# Nanobody design against an amino acid-binding ACT domain protein

Target, an amino acid-binding ACT domain protein: MFVKQISVFLENKPGKLSQVTDILEKNDIDISAISIADTTEFGILRMIVNKPEEAVAAIKAEKFPVSTTEVLAVEVADKPGGLNLALQTLNEAGVSIEYLYSFIKRNGKRALILFRVEDPEKAVEVLQSAGIKLYTTEEINSL

Starting nanobody (both chains numbered sequentially): DVQLVESGGGLVQPGGSLRLSCAASESIAGIGLLAWYRQGPGEQRELVAVISNDGIPLYADSVKGRFTISRDNAKNMVYLLMSNLRPEDTAVYYCNRIFYPPWGQGTQVTVSS

Structure prediction before any mutation:
Amino acid sequence: MFVKQISVFLENKPGKLSQVTDILEKNDIDISAISIADTTEFGILRMIVNKPEEAVAAIKAEKFPVSTTEVLAVEVADKPGGLNLALQTLNEAGVSIEYLYSFIKRNGKRALILFRVEDPEKAVEVLQSAGIKLYTTEEINSL
Amino acid sequence: DVQLVESGGGLVQPGGSLRLSCAASESIAGIGLLAWYRQGPGEQRELVAVISNDGIPLYADSVKGRFTISRDNAKNMVYLLMSNLRPEDTAVYYCNRIFYPPWGQGTQVTVSS
């Protein structure tokens, strides 16, 4: 139902992002989705990886603040209006979206969007009731 | 849902020190990242410092070397030790998880000569 996202806080200094991706490479960890949000003082790196527990341990060992967050992996049609059905469904149910980002790979005419929402249990309920497919971590890893 | 209540603000002269406290309504041991934010008059709320559950901190450049974030998981407390305070540190200070409303009332820090 939920997918584990890794959140890493980075100083806004050259090379910090590549240090994290180097850690993942050295540990043979694959990145399925990645997004960075910059604030004035920090970068916030969000990732979906195939080995989240190993990734957290390796990143902590290098003294980066890191934690996990549960997000939804939502399948949408890869065409105009495809994302809008999911957005409308959540909006009509009063579920606030904190952020979203796309999966790196596409699979035909379907796209996978990662959603962070304020009420995840309600979001799952209303999305599934609308016939929208949600992916598990195992299903993501088999893509 | 964990509630976080800030305290310890006050009026202080430039160069002074304050220690802010944040009391959690339930265990914080499982909360991976906790942070202090601040919002000055007419400004947007900004992150000041973050700390992981195993004590790894990161600071905004504007406070680095002057502020120290800490957490006591056994007491369910987060702290911000502020030293060498400047007038530009005047703000309402908030303690929260990352990206999780709602916000508490905060605690006012006023640095004035």
């Amino acid at each position: 139902m939920f997918v584990k996202q890794i959140s890493v806080f980075l100083e806004n200094k050259p090379g910090k992002l590549s240090q994290v991706t180097d850690i993942l490479e050295k540990n043979d960890i694959d990145i399925s989705a990645i997004s960075i949000a910059d604030t004035t003082e920090f970068g916030i790196l969000r990732m979906i990886v195939n080995k989240p527990e190993e990734a957290v341990a390796a990143i902590k060992a290098e003294k980066f603040p890191v934690s996990t967050t549960e997000v939804l992996a939502v399948e949408v049609a890869d065409k105009p209006g495809g994302l809008n059905l999911a957005l409308q469904t959540l909006n009509e149910a009063g579920v606030s979206i904190e952020y979203l980002y796309s999966f790196i790979k596409r699979n035909g005419k379907r796209a996978l969007i990662l959603f962070r929402v304020e009420d995840p249990e309600k979001a799952v309920e209303v999305l599934q009731s609308a016939g929208i497919k949600l992916y598990t971590t195992e299903e993501i890893n088999s893509l | 849902d964990v509630q976080l209540v800030e305290s310890g603000g006050g009026l202080v002269q430039p160069g002074g020190s304050l220690r802010l406290s944040c009391a959690a309504s339930e265990s914080i041991a499982g909360i991976g990242l906790l942070a202090w934010y601040r919002q000055g008059p007419g400004e947007q709320r900004e992150l000041v410092a973050v700390i992981s559950n195993d004590g790894i901190p990161l600071y905004a450049d504007s406070v680095k070397g002057r502020f120290t974030i800490s957490r006591d998981n056994a007491k369910n407390m987060v702290y911000l030790l502020m030293s060498n305070l400047r007038p530009e540190d005047t703000a309402v200070y908030y303690c929260n998880r990352i990206f999780y409303p709602p916000w508490g009332q905060g605690t006012q820090v006023t640095v004035s000569s």

All structures and binding effects here are computed predictions, not measurements.

## Candidate 1

Q: Would ordering Gly32Glu give me a better predicted binder?

A: No, an equivalent one. In CDR1, glycine only grazes target Val66 and Ser67. Glutamate forms a salt bridge with target Lys60, but binder Asp54 stops packing against that lysine, perhaps cancelling the gain. The starting design remains the current lead.

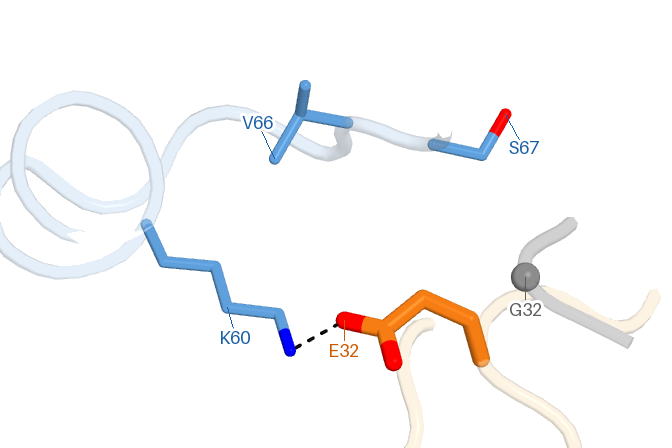
Gly32Glu near target Lys60, Val66 and Ser67, with the old side chain gray, the new one orange and target residues blue. Each close-up shows one of several predicted models, with close polar atoms joined by dashes; the discussion ignores those that don't recur across predictions.

## Candidate 2

Q: Could you say whether Gly32Ala, Ser52Gly and Ile98Lys together favor binding?

A: No, they are predicted to be strongly unfavorable, and the complex cannot be modelled reliably. Binder Gly32 and Ser52 (CDR2) make only glancing contacts, whereas Ile98 (CDR3) rests on target Phe9. A charge beside that ring may be costly, but no change is isolated.

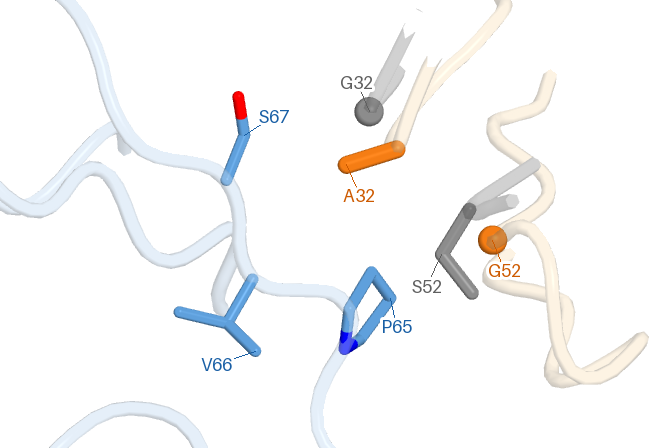
Gly32Ala and Ser52Gly with target Pro65, Val66 and Ser67.

## Candidate 3

Q: How does the Val50Phe, Ser52Arg and Leu58Phe variant bind compared with the current lead?

A: Far more weakly, by prediction, with no dependable placement on the target. All three changes enlarge CDR2 side chains, and Val50 and Leu58 already lie against target Phe9. Crowding is plausible, though the blame cannot be divided.

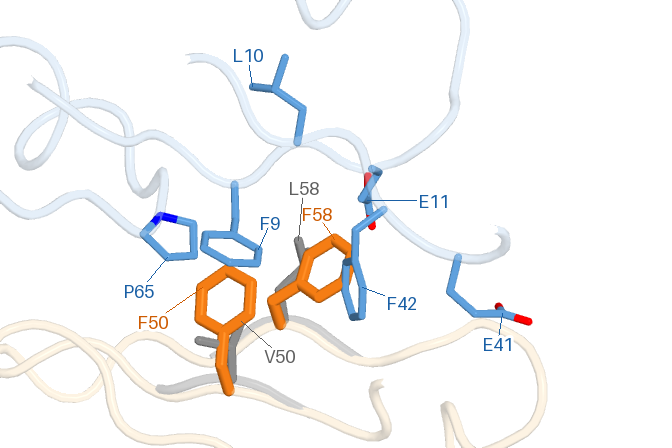
Leu58Phe and Val50Phe laid onto the earlier design's pose, near target Phe9, Glu11, Phe42 and Pro65.

## Candidate 4

Q: Would Ser52Glu count as an affinity-maturing change?

A: No, it erodes predicted affinity, and the binding arrangement becomes uncertain. Serine just brushes target Pro65 and Val66, so a longer, charged side chain may not fit there.

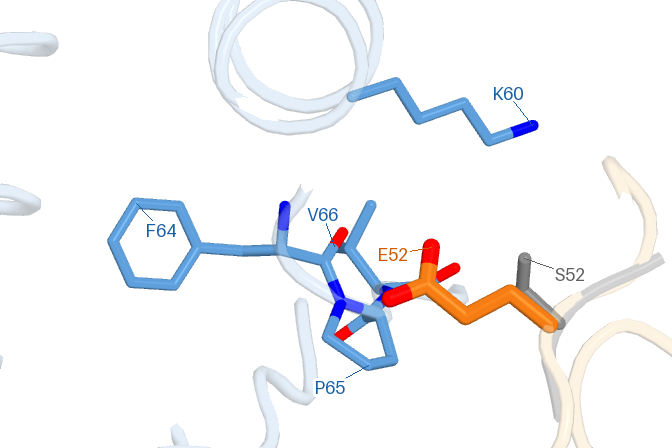
Ser52Glu laid onto the earlier design's pose, near target Lys60, Phe64, Pro65 and Val66.

## Candidate 5

Q: Is binding diminished in the Tyr100Asn variant?

A: No, predicted binding is about the same. The CDR3 tyrosine leans on target Glu98, while asparagine finds no lasting partner, suggesting that this contact matters little. Tyr100 stays.

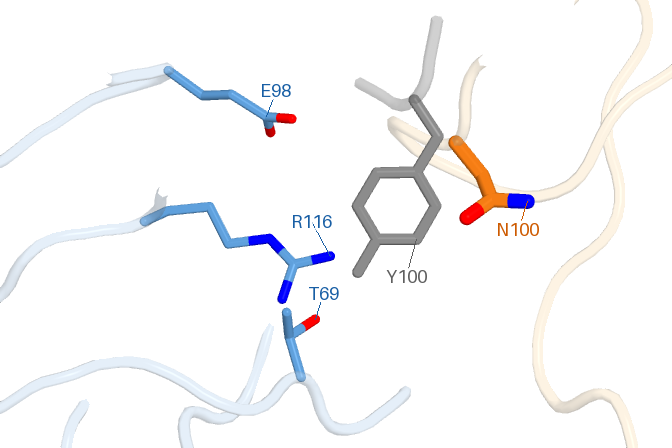
Tyr100Asn with target Thr69, Glu98 and Arg116.

## Candidate 6

Q: Would ordering Leu58Lys give me a better binder?

A: Yes, a far better one is predicted. In CDR2, leucine packs against target Phe9, Leu10, Glu11 and Phe42. Lysine keeps Phe9, adds Pro65 and forms a salt bridge with Glu11. It probably suits this spot because its carbon chain covers nonpolar surface while its charged tip reaches the acid.

Elsewhere, binder Asp61 pairs with target Lys13 and binder Leu47 makes a backbone hydrogen bond to target Glu41, although binder Leu33 loses target Phe9 and Ser67. This becomes the current lead.

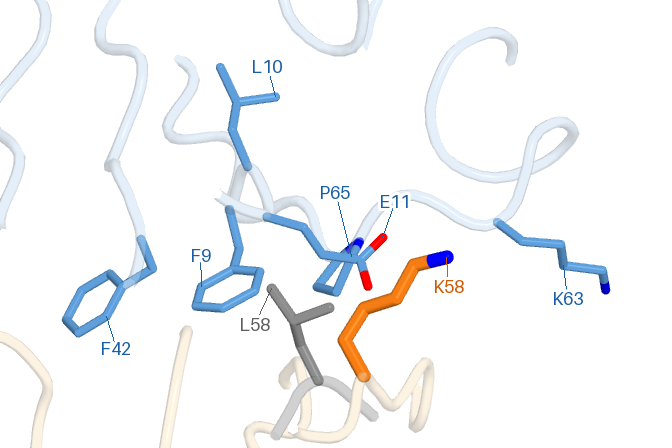
Leu58Lys with target Phe9, Leu10, Glu11, Phe42, Lys63 and Pro65.

## Candidate 7

Q: Is Leu33Phe a favorable change for binding?

A: Yes, it is predicted to be favorable. In the current lead, this CDR1 leucine packs only against target Pro65. Phenylalanine also reaches Ser7, Val8, Phe9, Ile44, Val66 and Ser67, so the broad ring likely fills a largely nonpolar patch on the target's strands. The current lead now carries Leu33Phe and Leu58Lys.

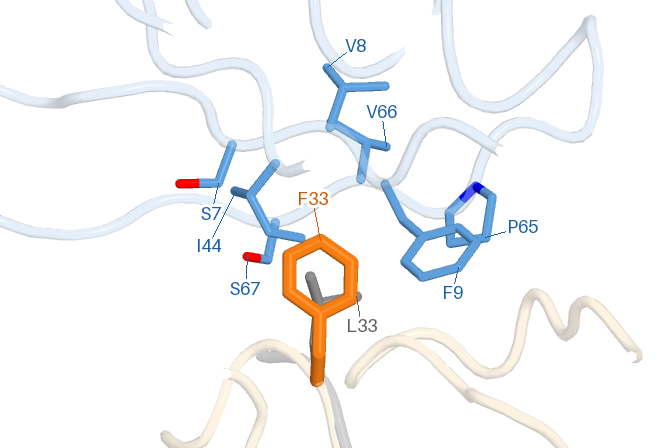
Leu33Phe with target Ser7, Val8, Phe9, Ile44, Pro65, Val66 and Ser67.

## Candidate 8

Q: How does the Val50Glu variant bind compared with the current lead?

A: It is predicted to bind far more weakly, and no trustworthy complex emerges. Binder Val50 sits against target Phe9, where glutamate would probably bury a charge without a partner.

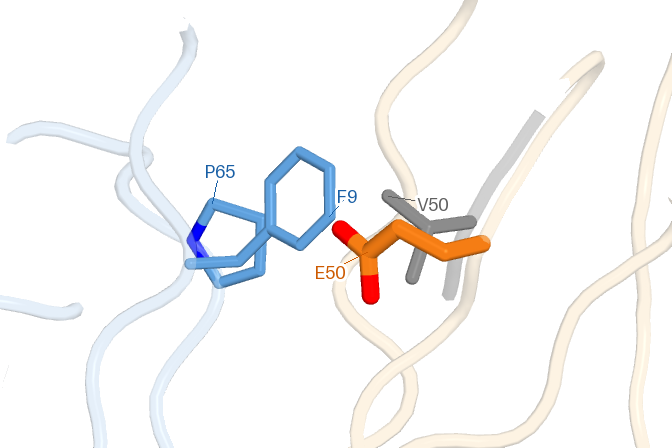
Val50Glu with target Phe9 and Pro65.

## Candidate 9

Q: Would Ile56Val mature affinity?

A: No, predicted affinity stays flat. Both side chains at this CDR2 position touch target Lys60, Lys63 and Pro65, so the extra carbon seems dispensable. Ile56 stays.

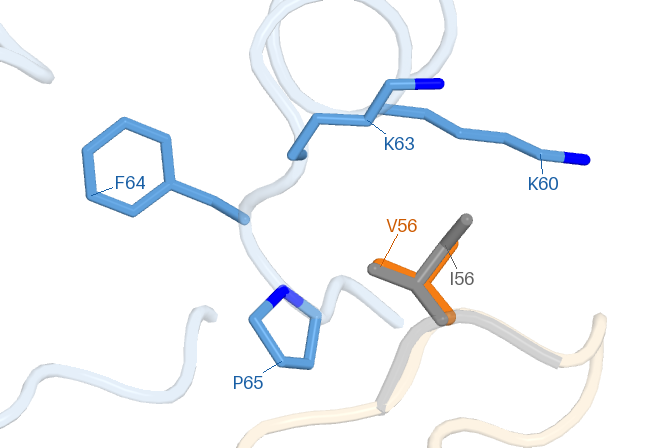
Ile56Val with target Lys60, Lys63, Phe64 and Pro65.

## Candidate 10

Q: Does Phe99Leu diminish binding?

A: No, predicted binding is essentially undiminished. The CDR3 phenylalanine covers target Ala37, Asp38, Thr39, Phe42 and Ile44. Leucine keeps only Phe42 and Ile44, suggesting that these hydrophobic partners are the ones that count. The current lead is unchanged.

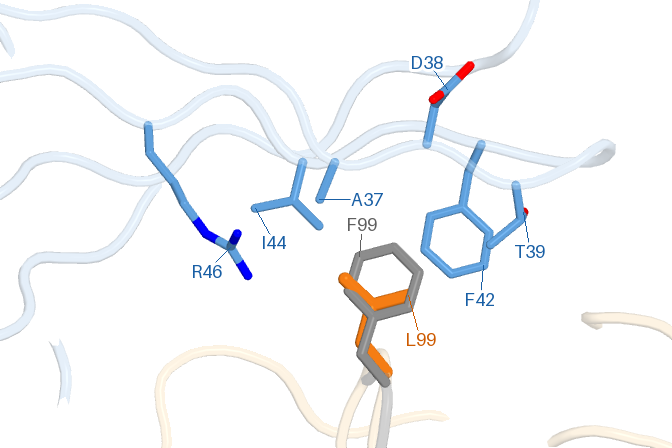
Phe99Leu with target Ala37, Asp38, Thr39, Phe42, Ile44 and Arg46.

## Candidate 11

Q: Would ordering Asp54Glu, Ile56Val and Phe99Leu together give me a better binder?

A: No, a predicted equivalent. In CDR2, Glu54 keeps aspartate's salt bridge to target Lys60 and extends to Val56 and Val66. Binder Val56 adds target Phe64, while Leu99 again covers less than phenylalanine. Binder Ser52 gains a hydrogen bond to the target's Val66 backbone. The added contacts bring no net benefit, and the set is not kept.

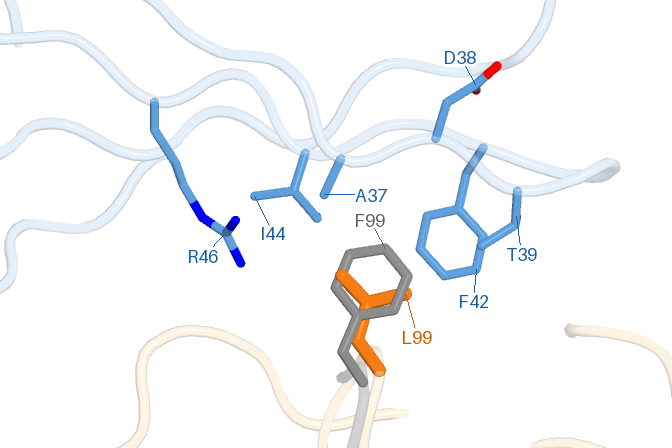
Phe99Leu, one of this candidate's changes, with target Ala37, Asp38, Thr39, Phe42, Ile44 and Arg46.

## Candidate 12

Q: Could you say whether Ser52Thr favors binding?

A: No, the prediction is unfavorable. Threonine touches target Pro65 as serine does, but binder Asp54 loses its packing against target Lys60, and binder Ile56 loses Lys63 and Pro65. The added methyl may push CDR2 out of position.

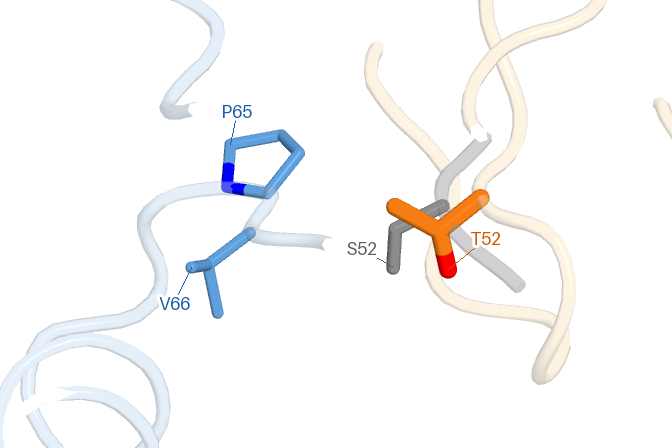
Ser52Thr with target Pro65 and Val66.

## Candidate 13

Q: How does the Phe33Arg, Ile56Leu and Phe99Met variant compare with the current lead?

A: Its predicted binding is far weaker, with no settled position on the target. Arginine puts a charge where binder Phe33 covers target Phe9, Ile44 and Pro65. That is the likeliest cause, since the other changes remain nonpolar, but it is not tested alone.

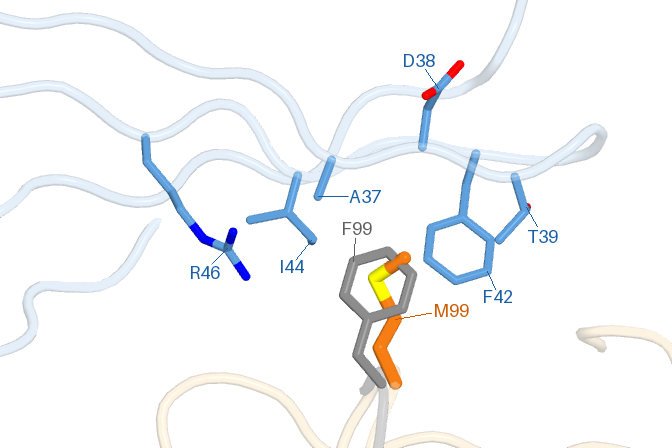
Phe99Met laid onto the earlier design's pose, near target Ala37, Thr39, Phe42 and Ile44.

## Candidate 14

Q: Would Ser52Arg be considered affinity-maturing?

A: No, it sharply erodes predicted affinity. The nanobody docks differently, and position 52 leaves target Pro65 for a salt bridge with Glu11, close to the like-charged Lys13. As with glutamate and threonine, the original site seems too tight for more than serine.

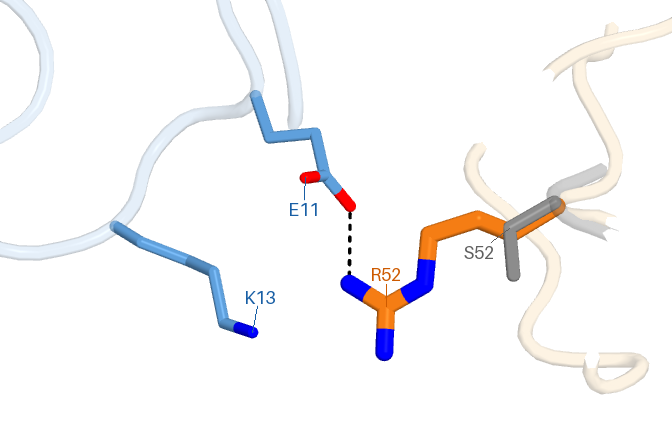
Ser52Arg near target Glu11 and Lys13, with the old binder laid onto the new pose.

## Candidate 15

Q: Is binding diminished in the Asp54Met variant?

A: No, predicted binding holds about level. Methionine gives up the salt bridge to target Lys60 and lies against Val56, Val66 and Ser67, while binder Ser52 hydrogen-bonds to the target's Val66 backbone. The trade appears even, and the current lead stands.

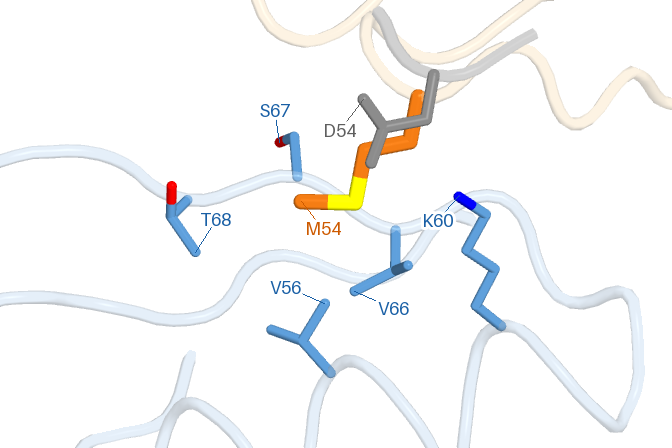
Asp54Met with target Val56, Lys60, Val66, Ser67 and Thr68.

## Candidate 16

Q: Would ordering Gly32Glu, Asp54Met and Phe99Leu together give me a better binder?

A: Yes, a better binder is predicted. Where glycine only skims target Ser67, Glu32 forms a salt bridge with Arg46 and hydrogen bonds with Gln5, Ser7, Tyr99 and Ser67. Binder Met54 again trades target Lys60 for Val56, Val66 and Ser67, and binder Leu99 retains target Ala37, Phe42 and Ile44. Binder Ser52 and Asn53 gain hydrogen bonds to target Val66 and Ser67, respectively.

Each change is neutral alone, although Gly32Glu is tested singly only in the starting design, where it meets target Lys60 instead. Its new polar network may explain the gain, but the credit belongs to the set, which is kept.

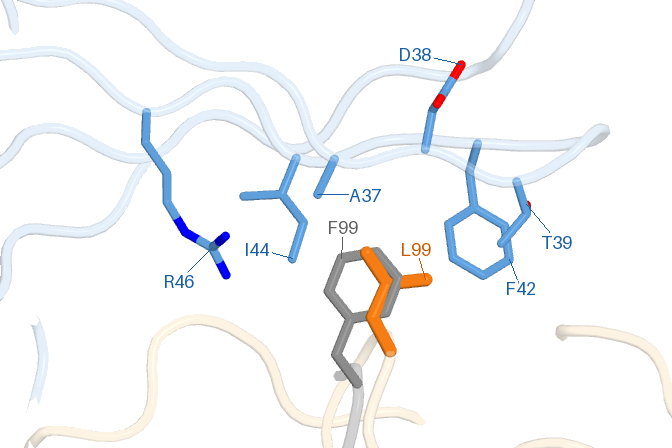
Phe99Leu, one of this candidate's changes, with target Ala37, Asp38, Thr39, Phe42, Ile44 and Arg46.

## What the target wants

The best design carries Gly32Glu, Leu33Phe, Asp54Met, Leu58Lys and Phe99Leu. It is predicted to bind far better than the start, with a confidently modelled interface.

Final sequence: DVQLVESGGGLVQPGGSLRLSCAASESIAGIEFLAWYRQGPGEQRELVAVISNMGIPKYADSVKGRFTISRDNAKNMVYLLMSNLRPEDTAVYYCNRILYPPWGQGTQVTVSS

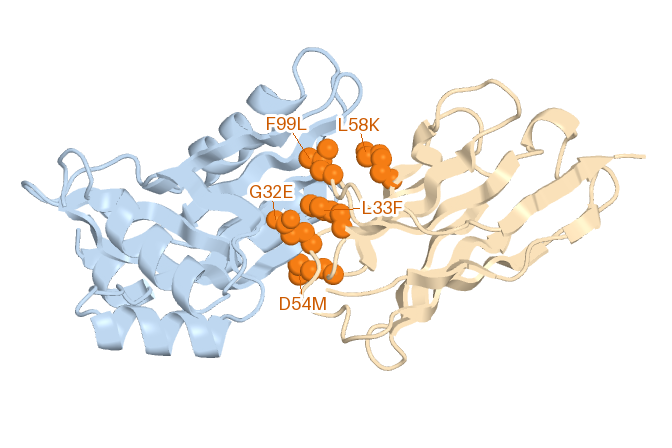
The final complex, with the target pale blue, the binder pale orange and side chains that differ from the start as orange spheres.

The predictions favor nonpolar cover over target Phe9, Phe42, Ile44 and Pro65, supplied by an aromatic ring at binder position 33 and by Leu47, Val50, Ile98 and Leu99. Around that patch, they favor lysine at binder position 58 beside target Glu11, although the final model shows packing there rather than a salt bridge. Glutamate at 32, facing target Arg46, is favored in company with Met54 and Leu99.

Binder positions 54, 56, 99 and 100 tolerate the single changes tried. The predictions argue against enlarging Ser52 or putting an acid at 50 and, less certainly, against positive charges at 33 or 98 and bulky rings at 50 or 58.